The target was an Lrp/AsnC family transcriptional regulator.

Target sequence: MYCLIYIIEMNSSLDAIDIRILDIFQREGRISSQALAERVGLSTSPCWRRVRKLEKAGVLGRDVTLLNAAALGLDVIAIANVSLEDHHPDSVADFDRMVKARDEIQECFATSGEYDYMLKVICADIAAYDRLLSGHIMRCKAVHQVNTSFVLRSTKQTTALPLPG

Starting binder: SEKEEEFEKMLSAKDLTEKQRRMLRRLFKLLLLVAQIAERRGENLREAMERHMDAIINLVLREINAFGEEEEEFLRKNFEEFVEIFQ

Predicted starting complex, target first:
């Protein structure tokens, strides 16, 4: 109930054309202004004004190229659940610094469940993961336990957000 | 799968505690992962598994949060047996 109400209120300033622009952008990031305008049934000037409005509102994020990890030999994805023994701010800061220093750690979430953090890690192989785990993650004094689940098969991965519609 | 069926048969023939069963199931899952990667890369399965033996064992031991010599030896003994499933 509350999530639906907030979504409706947040989108009250977005019309159907704005939603179509967002959906195109999240799937075809480098579409030209002319092609975008044609897709949504506008001339280029009013289309560009809508895009600028969305940018100013902060709805459009950074524009980056996604890479194929498997093509680069990054064949292991691990989900690491981390519990800390010590939640002192200095210990949390030390863990945060380690996470930010390691490119293998793609995502780090502070979670409300049984564990304190969930990490998404990408590596070339299991040995590389073990080196990251033993040489960096477990070297943080606050870290008590790490439970690792390796991804055997990715059944769905998408960057597309659900849009109203 | 045929490999999972052979694993379960081997597991049922052993007198194991529940902790030991969990350890061996995790070991087998990591061997499956190593096999998938080695096959994709065109590598020899046995060589890839043996190259990763220490890492696999360490990861299983961390999951159980137990680094006893008995648990490590148990895993090493069974590792070689389970590699044969993939020959």
């Amino acid at each position: 109930m509350y999530c639906l109400i907030y979504i409706i209120e947040m989108n009250s300033s977005l019309d159907a054309i704005d939603i179509r622009i967002l959906d195109i952008f999240q799937r075809e990031g480098r579409i030209s202004s002319q092609a975008l305008a044609e897709r949504v049934g506008l001339s280029t000037s009013p289309c560009w004004r809508r895009v600028r409005k969305l940018e100013k509102a902060g709805v459009l994020g950074r524009d980056v190229t996604l890479l194929n990890a498997a093509a680069l030999g990054l064949d292991v994805i691990a989900i690491a659940n981390v519990s800390l023994e010590d939640h002192h701010p200095d210990s949390v800061a030390d863990f945060d610094r380690m996470v930010k220093a390691r490119d293998e750690i793609q995502e780090c979430f502070a979670t409300s469940g049984e564990y304190d953090y969930m990490l998404k890690v990408i590596c070339a192989d299991i040995a590389a993961y073990d080196r990251l785990l033993s040489g960096h993650i477990m070297r943080c004094k606050a870290v008590h336990q790490v439970n690792t689940s390796f991804v055997l098969r990715s059944t769905k991965q998408t960057t597309a957000l659900p849009l109203p519609g | 799968s045929e490999k999972e069926e052979e694993f379960e048969k081997m597991l049922s023939a052993k007198d194991l505690t529940e902790k030991q069963r969990r350890m061996l199931r995790r070991l087998f899952k990591l061997l499956l992962l190593v096999a998938q990667i080695a096959e994709r890369r065109g590598e020899n399965l046995r060589e890839a598994m043996e190259r990763h033996m220490d890492a696999i064992i360490n990861l299983v031991l961390r999951e159980i949060n137990a680094f006893g010599e008995e648990e490590e030896e148990f895993l090493r003994k069974n590792f070689e047996e389970f590699v044969e499933i993939f020959q």

None of these binders was made or assayed, and all structures and binding effects are computed predictions.

The first mutant was Leu33→Tyr/Arg62→Leu/Glu63→Arg. In the binder's second helix, Leu33 had packed against target Ile126, Phe150 and Leu152; in its third, Arg62 had rested on target Leu133 and Ser134, and Glu63 had hydrogen-bonded to target Asn147. Predicted binding stayed put, and the starting binder remained the working design. Tyr33 added target Val76, Leu62 kept only target Leu133, and Arg63 retained the hydrogen bond. Small gains and losses may have cancelled.

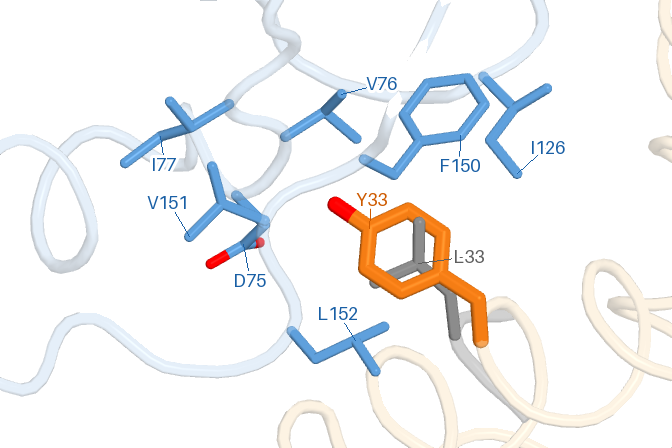
Leu33→Tyr near target Val76, Ile126, Phe150 and Leu152, with the old side chain gray, the new one orange and target residues blue. The close-ups each come from a single predicted structure, whose polar contacts are dashed; only those that persist from model to model count as bonds in the text.

Glu63→Arg was then tried alone, replacing the acid that bonded to target Asn147. Modelled binding was preserved, and the working design stood. Arg63 made the same bond and also packed on that residue. A neutral amide can pair with either side chain, which may be why reversing the charge mattered little.

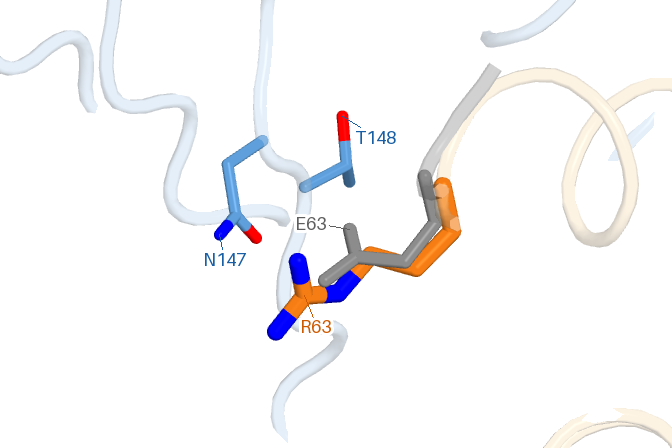
Glu63→Arg beside target Asn147 and Thr148.

In Lys29→Glu/Arg40→Ser/Leu59→Lys, the binder's Lys29 had grazed target Leu152, Arg40 had formed a salt bridge with target Asp75, and Leu59 had packed on target Tyr129 and Phe150. Of the two, the working design was predicted to bind better than the mutant, and it was kept. No reliable complex emerged. Losing a salt bridge and putting a charge against aromatic rings were both plausible causes.

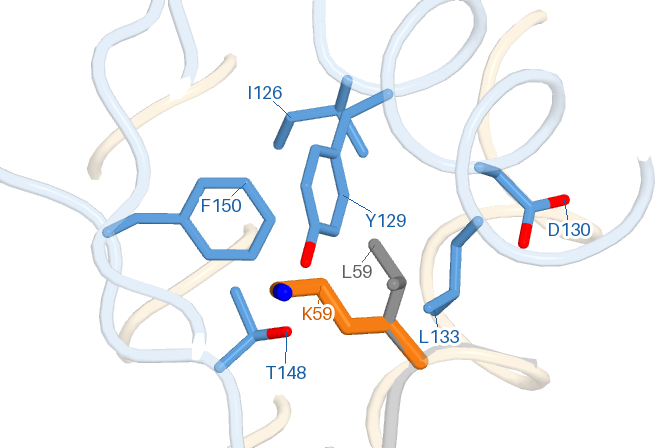
Leu59→Lys, overlaid on the earlier design's pose, near target Tyr129 and Phe150.

Glu63→Asn put a shorter, neutral side chain at the bond to target Asn147. The predicted grip tightened, and this became the working design. Asn63 packed on target Asn147 and Thr148 and hydrogen-bonded to the latter's backbone. The short amide probably suited the exposed edge of this target strand.

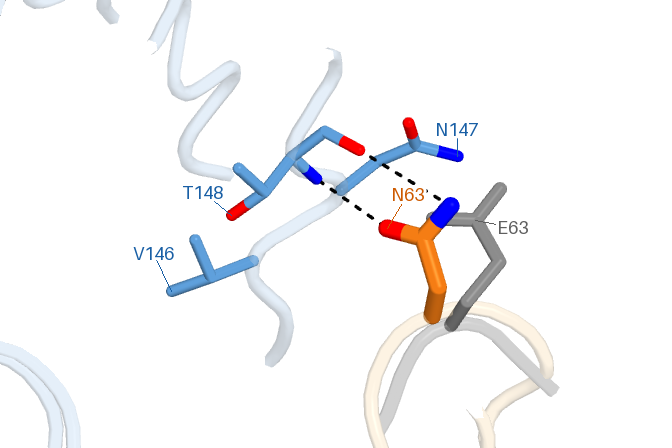
Glu63→Asn beside target Val146, Asn147 and Thr148.

Asn58→His/Leu59→Ile changed neighbors in the binder's third helix. Asn58 had bonded to target Asp130, while Leu59 had packed on target Ile126, Tyr129, Asp130 and Phe150. The computed outlook was positive, and both swaps were carried forward. His58 kept the bond and packed on target Asp130 and Leu133, while Ile59 held on to target Tyr129 and Phe150. The ring may have added surface without sacrificing polar pairing, though neither swap was tried alone.

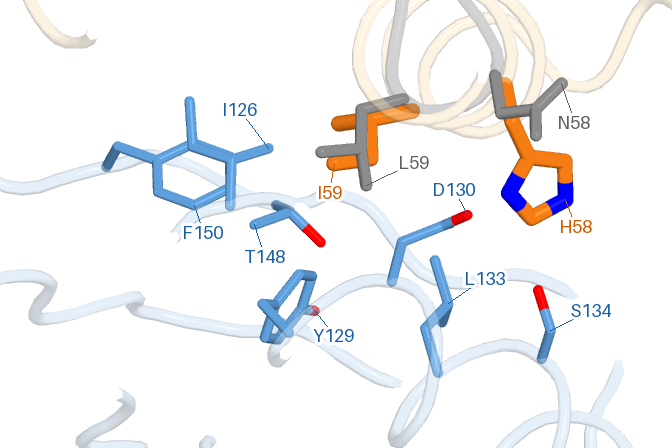
Leu59→Ile and Asn58→His near target Tyr129, Asp130, Leu133 and Phe150.

Leu33→Phe/Val34→Trp/Ile37→Lys reworked the binder's second helix, where Leu33 had contacted target Ile126 and Phe150, Val34 had brushed target Ile126, and Ile37 had leaned on target Asp75. Predicted binding worsened sharply, and the mutant was dropped. Its placement was uncertain. Since tyrosine had been tolerated at binder position 33, the combined bulk seemed a likelier problem than one ring there.

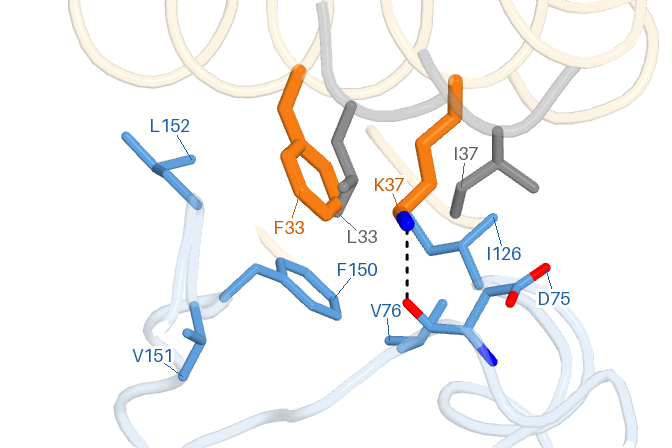
Leu33→Phe and Ile37→Lys near target Asp75, Val76, Ile126 and Phe150.

Next came Arg41→Leu/Ile59→Thr. The binder's Arg41, in the second helix, had bridged to target Asp75 and bonded to the backbone of target Gly73 and Ala124; Ile59 had packed on target Tyr129 and Phe150. Modelled binding went far down, and neither swap was kept. No dependable pose was found. Leucine cannot make arginine's polar bonds, and threonine offers the rings less hydrophobic surface, so either could have hurt.

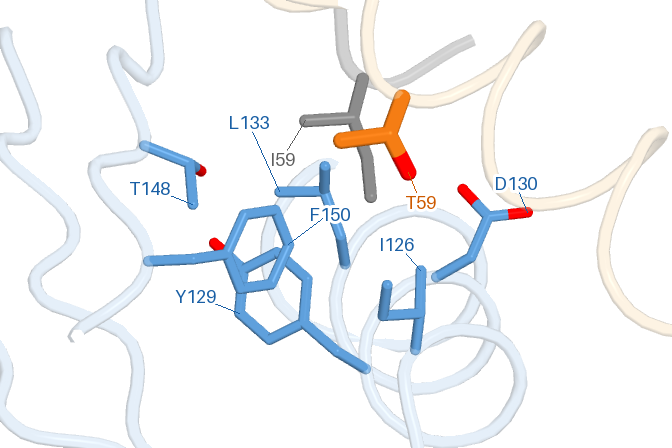
Ile59→Thr near target Tyr129 and Phe150.

Arg40→Tyr/His52→Met replaced the binder's Arg40, paired with target Asp75, and His52, which lay in the third helix against target Ile126 and Ala127. Predicted binding was diminished, leaving the working design unchanged. Tyr40 only skimmed target Ala70 and Asp75, whereas Met52 kept the old contacts and added target Asp125. The missing salt bridge was the likelier cost.

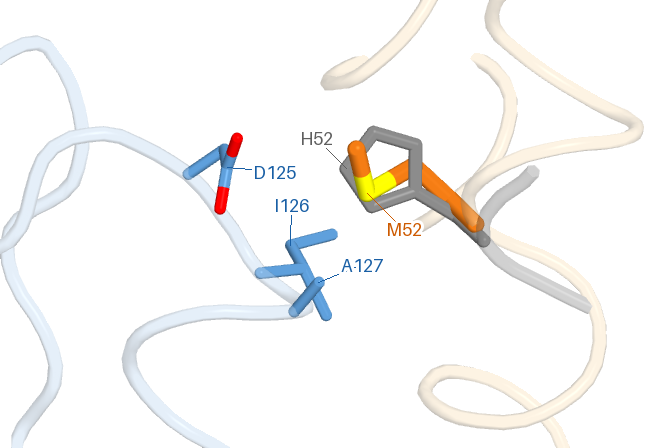
His52→Met beside target Asp125, Ile126 and Ala127.

Ala55→Lys/Asn63→Arg lengthened two side chains on the binder's third helix. Ala55 had sat against target Asp130, and Asn63 against target Asn147 and Thr148, bonding to both. The working design was by far the better predicted binder and was retained. The mutant could not be placed with confidence. Lysine may have been too long for its site despite the nearby acid, and arginine probably gave up asparagine's fit to the strand.

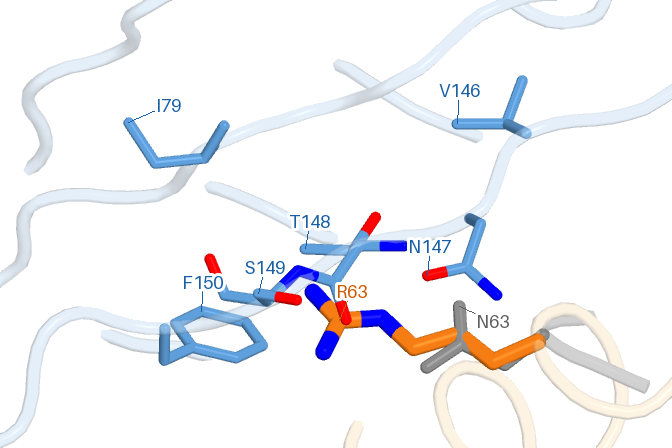
Asn63→Arg, overlaid on the earlier design's pose, near target Asn147, Thr148 and Phe150.

In Leu33→Trp/Arg62→Asn/Asn63→Ala, the binder's Leu33 had touched target Ile126 and Phe150, Arg62 had reached target Met138 and Val146, and Asn63 had bonded to the target strand at Asn147 and Thr148. The modelled grip loosened greatly, so the swaps were discarded. There was no trustworthy pose. Crowding from tryptophan, the shortened reach at position 62 and the lost amide at 63 could each have contributed.

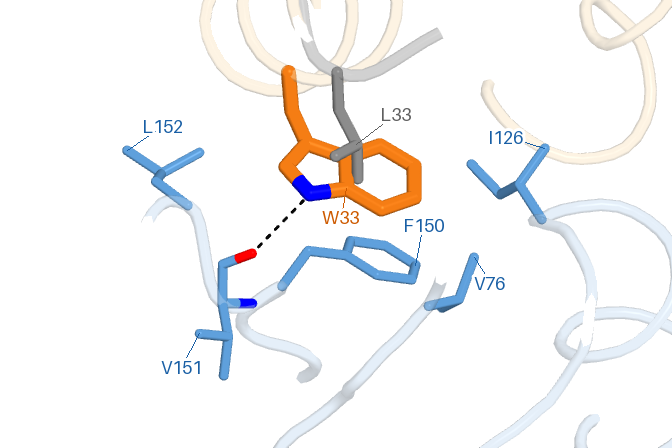
Leu33→Trp near target Val76, Ile126, Phe150 and Leu152.

Arg26→Asp/Ala55→Ser changed the binder's Arg26, which had just reached target Asn147 from the second helix, and Ala55, which had packed on target Asp130. The predicted outlook was favorable, and this became the working design. Asp26 made no lasting target contact, while Ser55 kept the packing and hydrogen-bonded to target Asp130. A small hydroxyl plausibly satisfied the acid without crowding it, although a contribution from Asp26 could not be excluded.

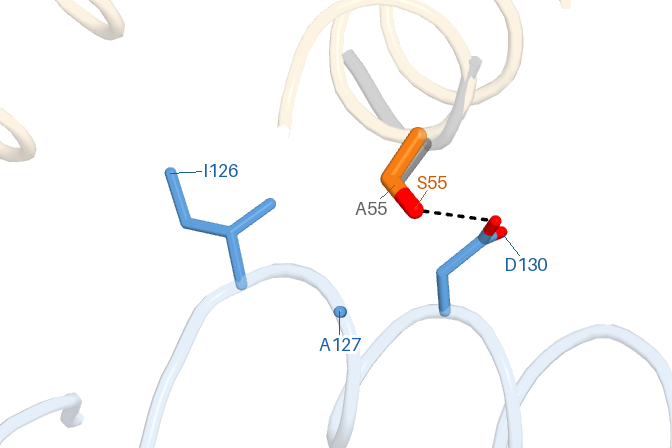
Ala55→Ser near target Ile126, Ala127 and Asp130.

Arg40→Tyr/His52→Trp/Ile59→Val altered the binder's salt bridge to target Asp75, its ring against target Ile126 and Ala127, and its packing on target Tyr129 and Phe150. Computed binding worsened greatly, and the mutant was set aside. No convincing complex formed. Tyrosine could not supply the charge, valine may have underfilled its site, and tryptophan's effect could not be separated from theirs.

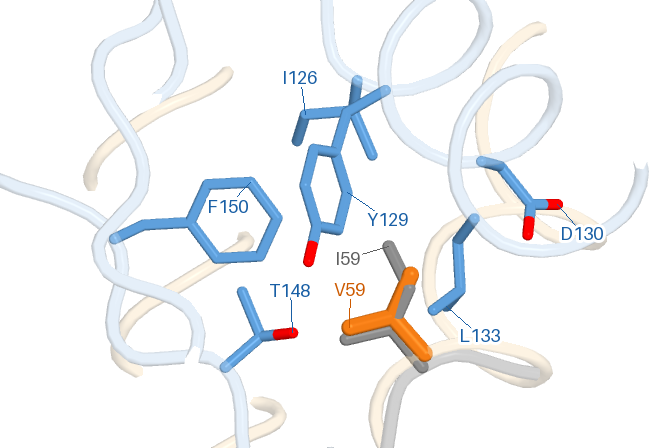
Ile59→Val near target Tyr129 and Phe150.

Lys29→Tyr/Asn63→Tyr/Asn65→Phe introduced three aromatics. The binder's Lys29 had packed on target Leu152, Asn63 had bonded to target Asn147 and Thr148, and Asn65, in a loop, had grazed target Gln145. Predicted binding fell steeply, and the working design stayed. The pose was unresolved, perhaps because large rings fitted poorly where small amides had met the strand.

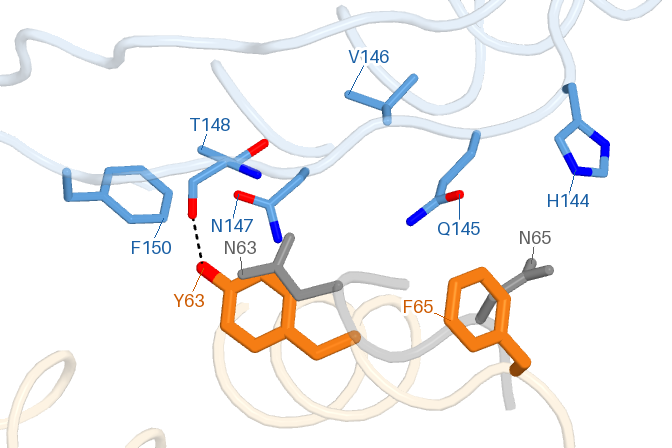
Asn63→Tyr and Asn65→Phe along target Gln145, Asn147 and Thr148.

In Arg41→Glu/Ile56→Val, the binder's Arg41 had engaged target Gly73, Asp75 and Ala124, and Ile56, in the third helix, had packed on target Ile126. Modelled binding was greatly diminished, and the mutant was rejected. Val56 kept its contact, but Glu41 lost the polar bonds and sat close to the like charge of target Asp75. That repulsion and the lost bonds probably dominated.

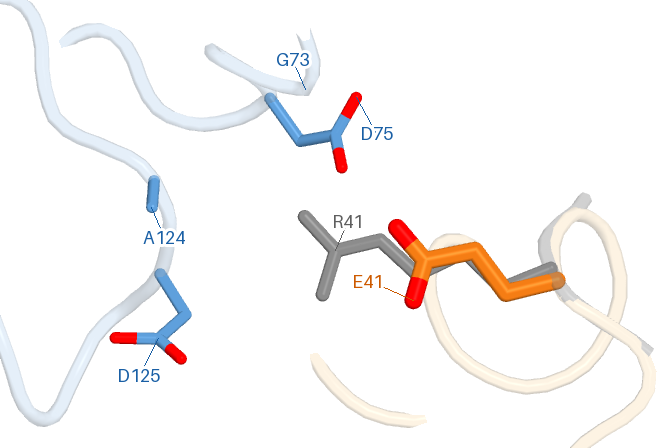
Arg41→Glu near target Gly73, Asp75, Ala124 and Asp125.

Leu27→Val/Ile64→Tyr changed one residue each in the binder's second and third helices, neither in steady contact with the target. The mutant was predicted to bind better than the working design and replaced it. Neither new side chain held a target contact. Binder Leu33 shifted from target Ile126 to Leu152, and binder Arg62 gained target Leu133, but the contacts did not clearly explain the improvement.

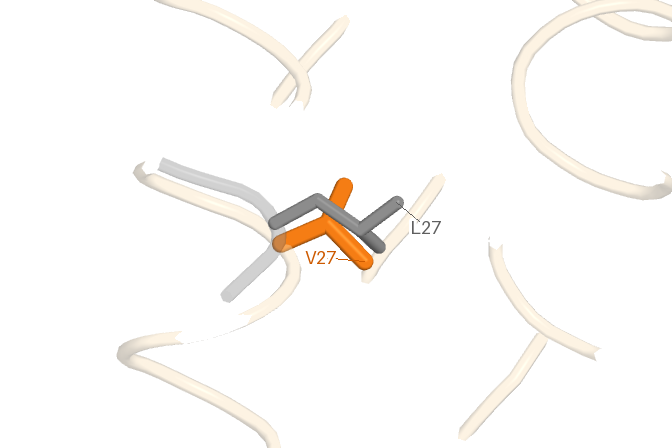
Leu27→Val, with no target residue close enough to be drawn.

Arg40→Lys/Ser55→Lys/Asn63→Gln changed the binder's polar partners for target Asp75, Asp130 and the strand at Asn147 and Thr148. The predicted grip loosened markedly, and nothing was carried forward. The mutant had no well-defined pose. The swaps at 40 and 63 preserved chemistry but altered geometry, and lysine at 55 may again have been too large.

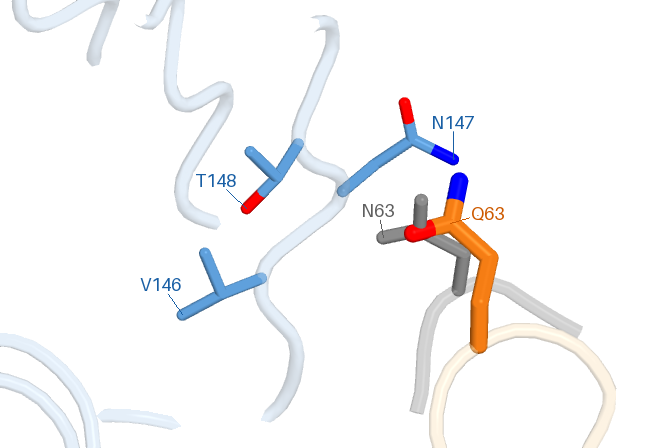
Asn63→Gln beside target Val146, Asn147 and Thr148.

In Ile56→Leu/Arg62→Lys, the binder's Ile56 had packed on target Ile126, and Arg62 on target Leu133 and Met138. The computed outlook was strongly negative, so the working design was kept. Leu56 scarcely reached target Ile126, Lys62 retained only target Met138, and binder Leu33 lost target Phe150. These conservative swaps apparently eroded hydrophobic packing in several places.

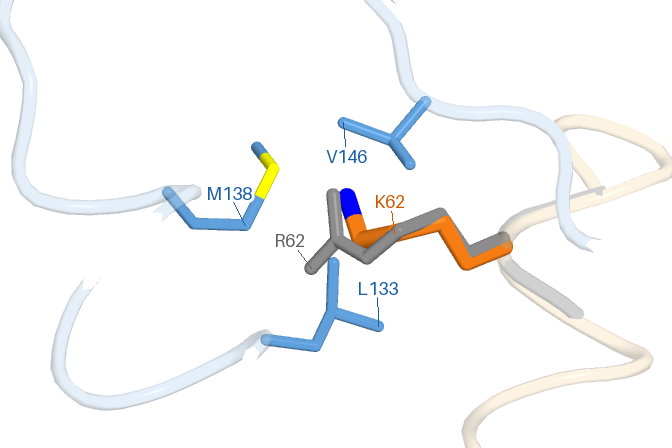
Arg62→Lys near target Leu133, Met138 and Val146.

In Gln20→Glu/Leu30→Ala/His52→Tyr, the binder's Gln20, in the second helix, had made no steady target contact; Leu30, further along it, had packed on target Ile126 and Phe150; and His52 had lain on target Ile126 and Ala127. Predicted binding improved, and all three swaps were adopted. Glu20 stayed clear of the target, and Ala30 only brushed the old partners, while binder Leu33 gained target Val76 and Ile126 but lost Leu152. Tyr52 kept the histidine's contacts and both packed on and hydrogen-bonded to target Asp125. That plausibly helped, although no swap was isolated.

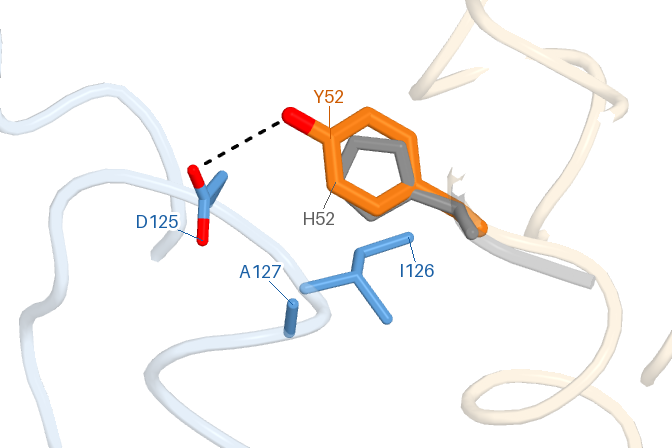
His52→Tyr beside target Asp125, Ile126 and Ala127.

This was the best design overall, predicted to bind far better than the start and with a confidently modelled interface.

Final binder: SEKEEEFEKMLSAKDLTEKERRMLRDVFKALLLVAQIAERRGENLREAMERYMDSIIHIVLRNYNAFGEEEEEFLRKNFEEFVEIFQ

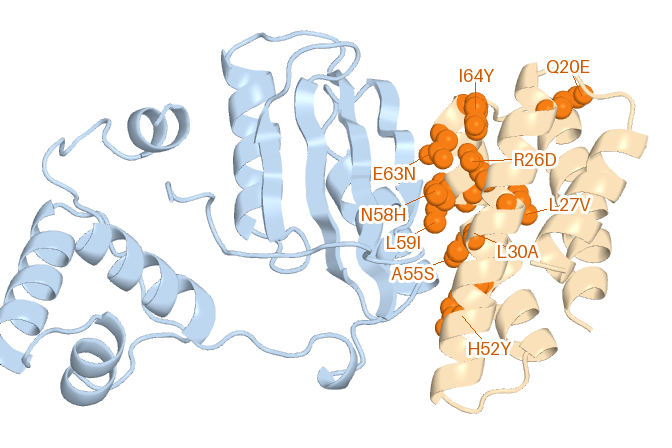
The whole final complex, with the target pale blue, the binder pale orange and side chains that differ from the start as orange spheres.

The predictions favored a hydrophobic center, with binder Leu33, Ile56 and Ile59 covering target Val76, Ile126, Tyr129 and Phe150. Around it, the target's acids called for matched partners: binder Arg40 and Arg41 for Asp75, Tyr52 for Asp125, and a small Ser55 plus His58 for Asp130. Binder Arg41 also tied down the target backbone at Gly73 and Ala124, and Arg62 reached target Met138. The best-supported single choice was the short amide of binder Asn63 against the backbone of target Thr148.

The predictions disfavored mutants that replaced either arginine facing target Asp75, especially with an acid at binder position 41. They also went against lysine at binder position 55, smaller or polar residues at 59, replacing Asn63, and adding several bulky rings at once. These warnings came from combined swaps, so the share of each remained uncertain.